# Designing a minibinder for an acetyltransferase with multiple hexapeptide repeats

The target is an acetyltransferase with multiple hexapeptide repeats, or possibly one domain of it.

Target sequence: MKNPFTLWLYWLVQKTVLEIKYRGSNLQLGYLTNIKGSTFGEYNRLYDHVRLWHSTVGSYTYIAKNSQISRSHIGKFCAIGPNVQMGLGTHPTSTFVSIHPAFYSKAKQVAITFSGTDSFTEHMPVSIGNDVWIGANVIIADGVTIGDGAIIAAGAVVTKNVTPYEVVGGVPAKNIKYRFTDSQIAFLLAFKWWEKDKEWLARNAEHMLDIEKLQQTFDR

Starting minibinder: DLLGLDPREREMLRIMMQYQALEFRLRRLGGDRSSPESKRIQREMAELVYDNADAIEDAQRAFGDGDPEFSSREIREAARELIREVDR

Backbone model:
Amino acid sequence: MKNPFTLWLYWLVQKTVLEIKYRGSNLQLGYLTNIKGSTFGEYNRLYDHVRLWHSTVGSYTYIAKNSQISRSHIGKFCAIGPNVQMGLGTHPTSTFVSIHPAFYSKAKQVAITFSGTDSFTEHMPVSIGNDVWIGANVIIADGVTIGDGAIIAAGAVVTKNVTPYEVVGGVPAKNIKYRFTDSQIAFLLAFKWWEKDKEWLARNAEHMLDIEKLQQTFDR
Amino acid sequence: DLLGLDPREREMLRIMMQYQALEFRLRRLGGDRSSPESKRIQREMAELVYDNADAIEDAQRAFGDGDPEFSSREIREAARELIREVDR
């Protein structure tokens, strides 16, 4: 039976199993999270009402409340804001006469289908790199890749790939600036500090406060 | 009944409340996750889940769209792995 209490109980069951499974990895799950077919690295946190389906999350990443994420690969050290939507699917925009899945899908979204086959690819994965900040109320279209170190300003609608360390915003999202110089970006992409182990990160945390100092210390 | 729970749902509520009681006890110990009492509580939490893995799988069917997210085999393996970690 579905009512507010049974929905809460289902959440508690799911939370319990996931927290047992990922106890060594320190997974934290908020109130009424909804998780399907997803995997986690270490030190991840999903806040209240996050829905995460068919996705992978690296390590040291958090996803703020009410975000809905499907068919997405999310890297390490990401900060994903509240009310973010990505990987929710698509409909044909050309060649197919109708946009309605009753003509190309067996799934019966309206309890009927006229199709005996699945003839349109409804989902394309979203890829989010490492050290990515996604602001509140961002929408990311299917098939988009967000490069390492990118920033997506709050309220943006991202319809095209975002390059590493690029800052984008608006509807549709457009370039605002880059976080660093070309030399610094090249260094960071080669150095990949997000791949260093926890002991290295702890020893070198002070270098993370200043790109010039990090580069001076570790750039050959 | 008043909550609209069938017998399977009532059993699952009972199991989850036992788990929550253990979790509250674990939290009251603070940050020492390696103490004998902390390890004992974590083992009890894992054993509760292990012993009830079939009921947990069945509850997933009762609540959702009929396909459990976790099989009882997967649930038991997760619980067993936690026991191994605690015993280290």

All structures and binding outcomes here are computed predictions, not measurements.

## 1. E23V and L82G

With E23V and L82G, the first candidate ranks lower than the starting design. Removing the binder's E23, in helix 1, ends a like-charge encounter with the target's E19. But L82, in helix 3, rests against target I20 and R23, and glycine loses both contacts. Lost packing and glycine's poor helix-forming tendency may be responsible, though the mutations arrive together. The start remains the working design.

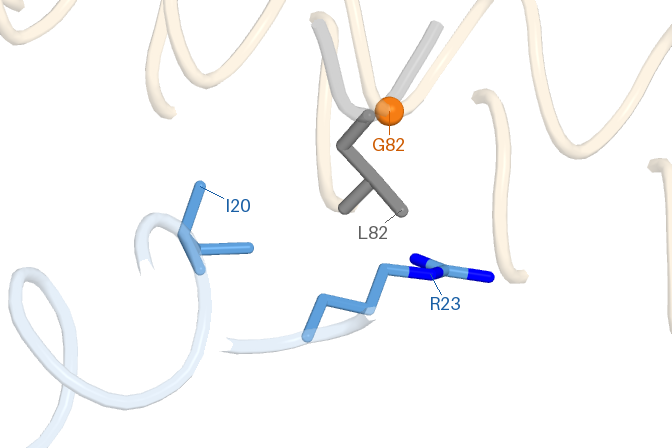
L82G near target I20 and R23, with the old side chain in gray, the new in orange and target residues in blue. Only one of the repeated predictions is pictured each time, with dashes for its possible hydrogen bonds; only those that persist from model to model count as bonds in the text.

## 2. E81N

E81N ranks higher and joins the working design. Neither glutamate nor asparagine at this helix 3 position makes steady contact with the target, so the contacts leave the predicted gain unexplained.

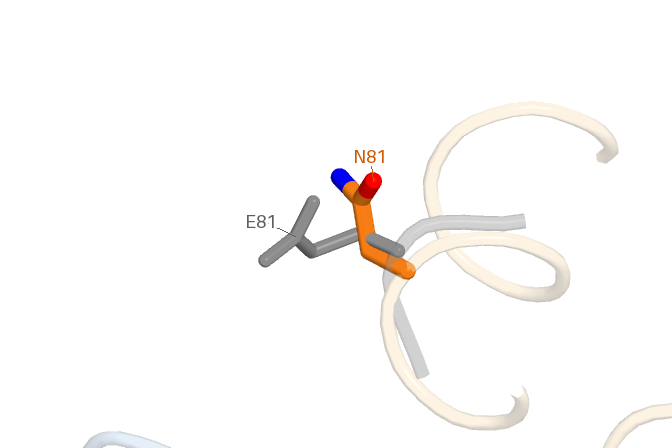
E81N, with no target residue close enough to be drawn.

## 3. M16F

M16F brings a large predicted loss and is dropped. In helix 1, methionine lies against four target residues: L9, L12, V13 and T16. Phenylalanine keeps only L12, and the binder's L3 and L13 also lose packing. A flexible chain probably follows this mostly nonpolar surface better than a rigid ring can.

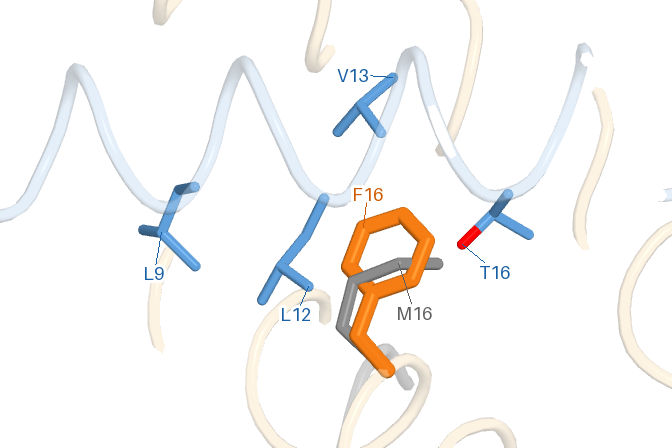
M16F beside target L9, L12, V13 and T16.

## 4. F63I and A78Q

The candidate carrying F63I and A78Q is far inferior by the score, and neither mutation is kept. In helix 2, F63 reaches the target's M1, T6 and Y10, whereas isoleucine touches L9 and Y10. Position 78, in helix 3, meets target K21 as either residue. Elsewhere, the binder's M16 loses target L9, and its E23 loses a salt bridge to target K15. Losing the broad aromatic ring is a plausible cause, but A78Q may contribute.

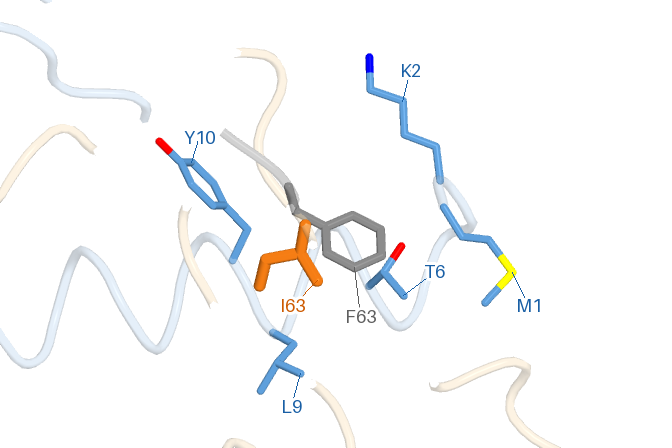
F63I among target M1, K2, T6, L9 and Y10.

## 5. A46K

A46K is much less likely to bind, by the model, and is discarded. The helix 2 alanine only grazes target I20, while lysine brings a positive charge close to target R23. The binder's I75 also comes away from target V17, and the salt bridge to target K15 disappears. Repulsion from the arginine may be unsettling the fit.

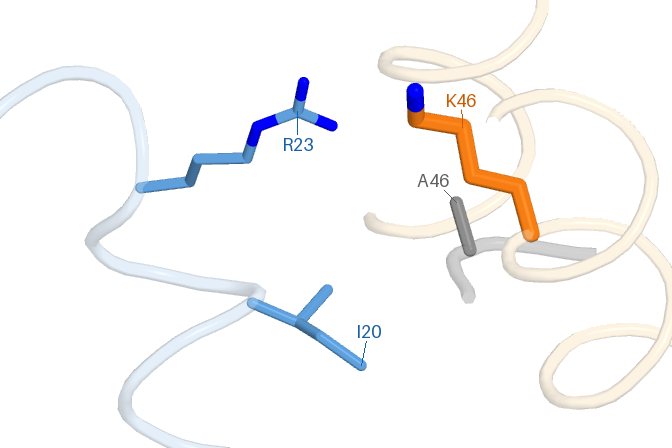
A46K near target I20 and R23.

## 6. Q42W and E69I

Together, Q42W and E69I are predicted to be tolerated, leaving the working design unchanged. The binder's loop residue E69 packs against target K36 and hydrogen-bonds to the backbone of G37, and isoleucine does neither. Meanwhile, tryptophan at 42 in helix 2 turns a glancing contact with target R23 into real packing, and the binder's D67 picks up K36. Gains and losses may cancel.

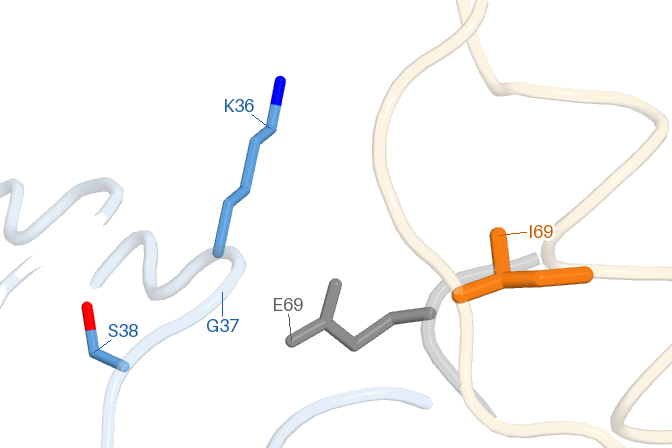
E69I near target K36, G37 and S38.

## 7. L5F and M45E

Combining L5F with M45E gives a predicted gain, and both enter the working design. Binder position 5, in a loop, packs against the target's F5 before and after, now pairing two aromatic side chains. In helix 2, M45 merely brushes target I20 and R23, but glutamate forms a salt bridge with R23.

The binder's E23 gains a salt bridge to that arginine too, and its Y19 gains hydrogen bonds to target E19 and R23, although L3, L13 and Q20 each lose a packing contact. The new polar network is an appealing explanation, but neither mutation is tested alone.

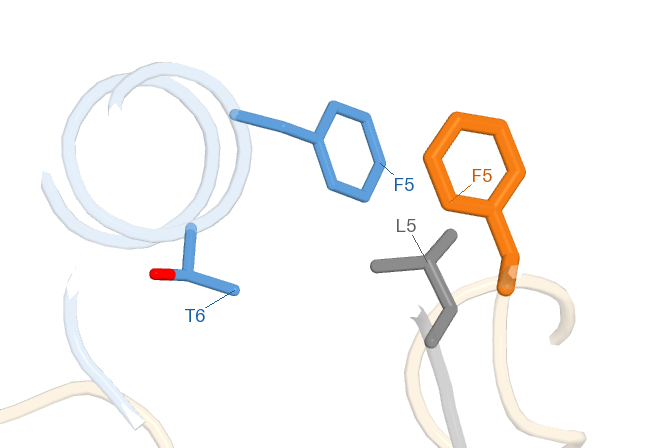
L5F beside target F5 and T6.

## 8. E85R

E85R ranks about level and is not adopted. In helix 3, arginine rests on target G24, which glutamate hardly reaches, and the binder's A62 adds a backbone hydrogen bond to target M1. These peripheral contacts appear to add little.

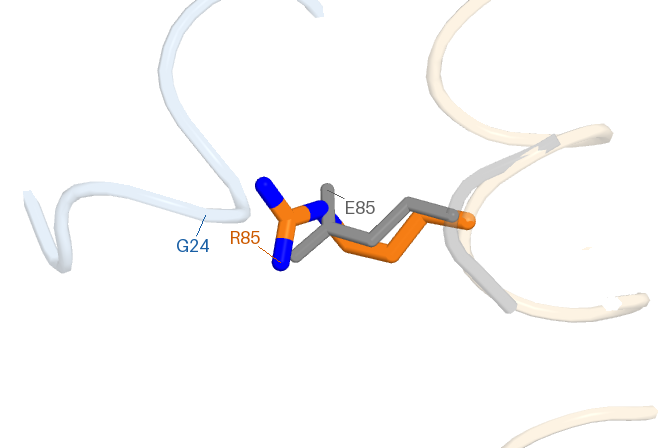
E85R next to target G24.

## 9. E69M

E69M is predicted to be damaging, so glutamate stays. Methionine packs against target Q14 and I35, giving up K36 and the hydrogen bond to G37. A carboxylate can accept a hydrogen bond from the backbone beside a positive lysine, and nonpolar packing seems a poor substitute.

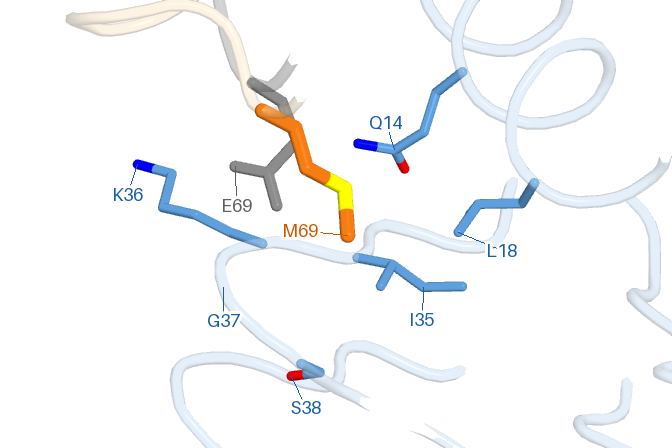
E69M with target Q14, L18, I35, K36, G37 and S38.

## 10. E69S

E69S is inferior by the score and is set aside. Serine hydrogen-bonds to target Y10 but loses K36 and G37. Polarity alone appears insufficient, and glutamate's reach or charge may matter. Isoleucine's earlier tolerance here could reflect compensation from Q42W.

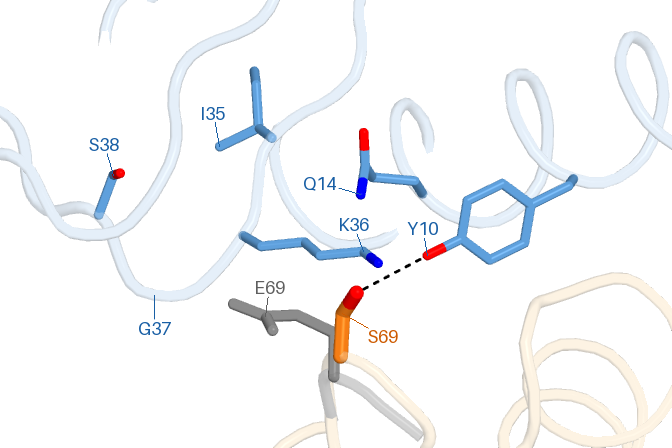
E69S with target Y10, Q14, I35, K36, G37 and S38.

## 11. M17Y and F70L

M17Y with F70L ranks far lower, and both are dropped. In helix 1, M17 lightly touches target W8 and L12, while tyrosine finds no steady partner. The binder's loop residue F70 covers target V17 and L18, whereas leucine sits on V17, I20 and K21.

The binder also loses the hydrogen bond from Y19 to target E19, along with packing by Q42 and Q60. The ring at 70 may help position the binder, though tyrosine could share the blame.

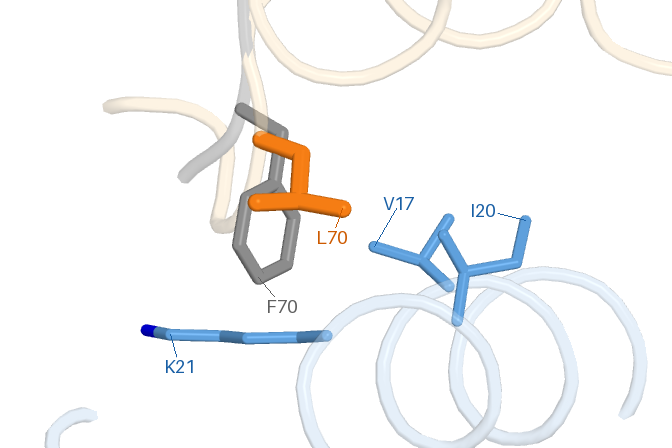
F70L near target V17, I20 and K21, with the old binder laid onto the new pose.

## 12. I56W and E69Q

A large predicted loss follows I56W and E69Q, and neither is retained. Glutamine at 69 preserves the contacts with target K36 and G37 and adds a hydrogen bond to the backbone of I35, but lacks the charge.

In helix 2, I56 just reaches target V13 and V17. Tryptophan packs on both and on T16, and hydrogen-bonds to the backbone of V13, while the binder's M16 loses T16. Crowding or the missing charge could outweigh the added contacts.

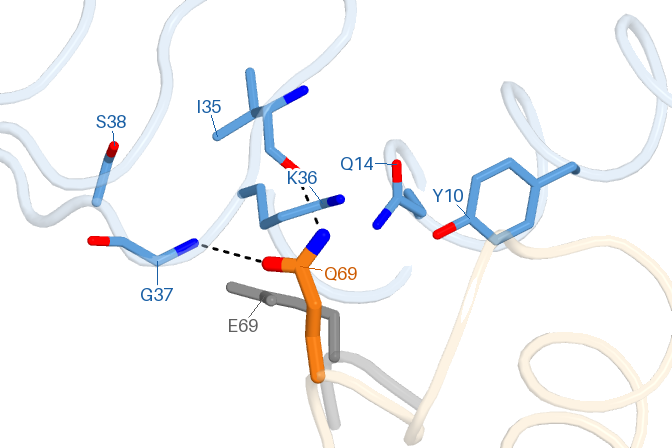
E69Q with target Y10, Q14, I35, K36, G37 and S38.

## 13. Y19M and E23Q

Y19M and E23Q, both in helix 1, are about as likely to bind as the working design, by the model, and are not kept. Methionine retains tyrosine's packing on target T16 but loses I20 and the hydrogen bonds to E19 and R23. Glutamine gives up the salt bridge to target R23, yet also removes the like-charge encounter with E19. That relief, plus new hydrogen bonds from the binder's R33 to target N26 and the R23 backbone, may offset the losses.

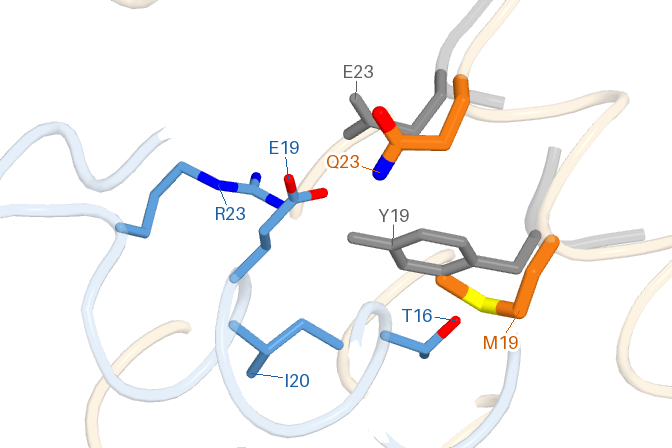
Y19M and E23Q facing target T16, E19, I20 and R23.

## 14. E23V

On its own, E23V is predicted to be tolerated, and the working design stands. Valine makes no steady target contact, shedding both the attraction to R23 and the repulsion from E19, which may roughly balance. This points toward L82G as the trouble in the first candidate, although the surrounding design has since changed.

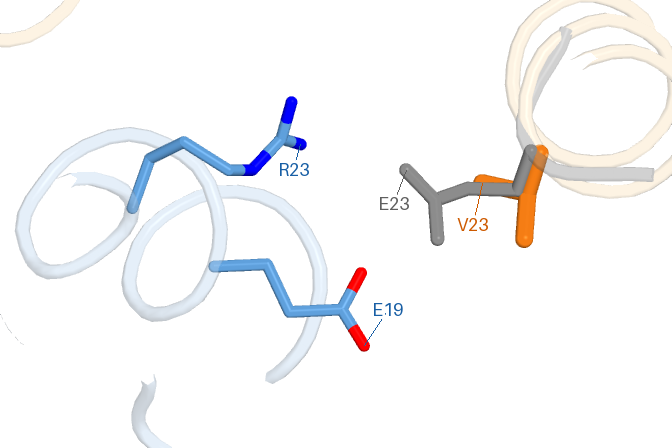
E23V near target E19 and R23.

## 15. E9Y and E45W

E9Y together with E45W is predicted to be severely damaging, and both are rejected. In helix 1, position 9 trades packing on target F5 for T6. Tryptophan at 45 spreads over target E19, I20 and R23 but cannot form glutamate's salt bridge. The binder's Y19 and E23 lose their polar links to R23 as well. The arginine seems to prefer a charged partner here, though E9Y may also hurt.

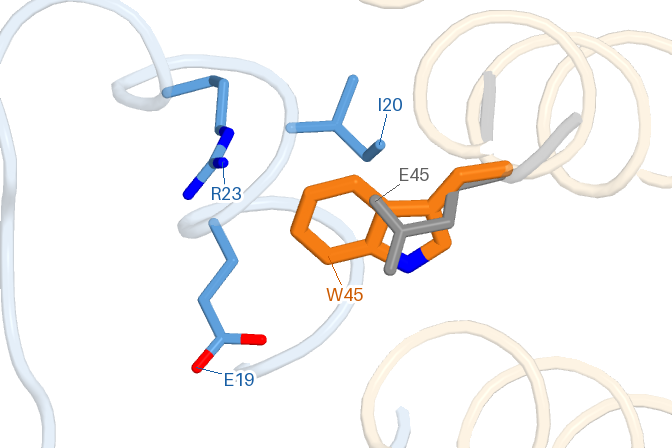
E45W against target E19, I20 and R23.

## What the target wants from a binder

The best design is candidate 7, carrying L5F, M45E and E81N. It ranks far higher than the start, and its interface is predicted with confidence.

Final sequence: DLLGFDPREREMLRIMMQYQALEFRLRRLGGDRSSPESKRIQREEAELVYDNADAIEDAQRAFGDGDPEFSSREIREAARNLIREVDR

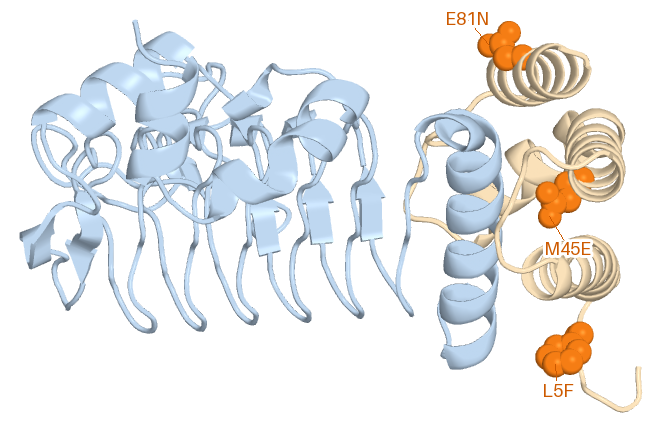
The final complex, with the target in pale blue, the binder in pale orange and side chains that differ from the start as orange spheres.

The predictions favor nonpolar coverage of the target's helical surface from F5 to I20. The binder's flexible M16 has the clearest support, lying on target L12, V13 and T16. Paired mutations suggest keeping aromatic rings at binder positions 63 and 70, against target Y10 and V17/L18 respectively, and leucine at 82, against I20 and R23. The binder's F5, M12, L13 and I75 extend this packing.

Around that surface, the predictions favor glutamate at binder position 69, beside target K36 and G37, and, with less certainty, at 45, facing target R23. Asparagine is preferred to glutamate at 81 for reasons the contacts do not reveal, while binder positions 19, 23 and 85 appear more forgiving.

The changes to avoid, by the model, are phenylalanine at 16, lysine at 46 near the target's arginine, and methionine or serine at 69. Glycine at 82 and tryptophan at 45 or 56 are also suspect, though each is tested only in a pair. Extra contacts alone do not reliably bring a predicted gain.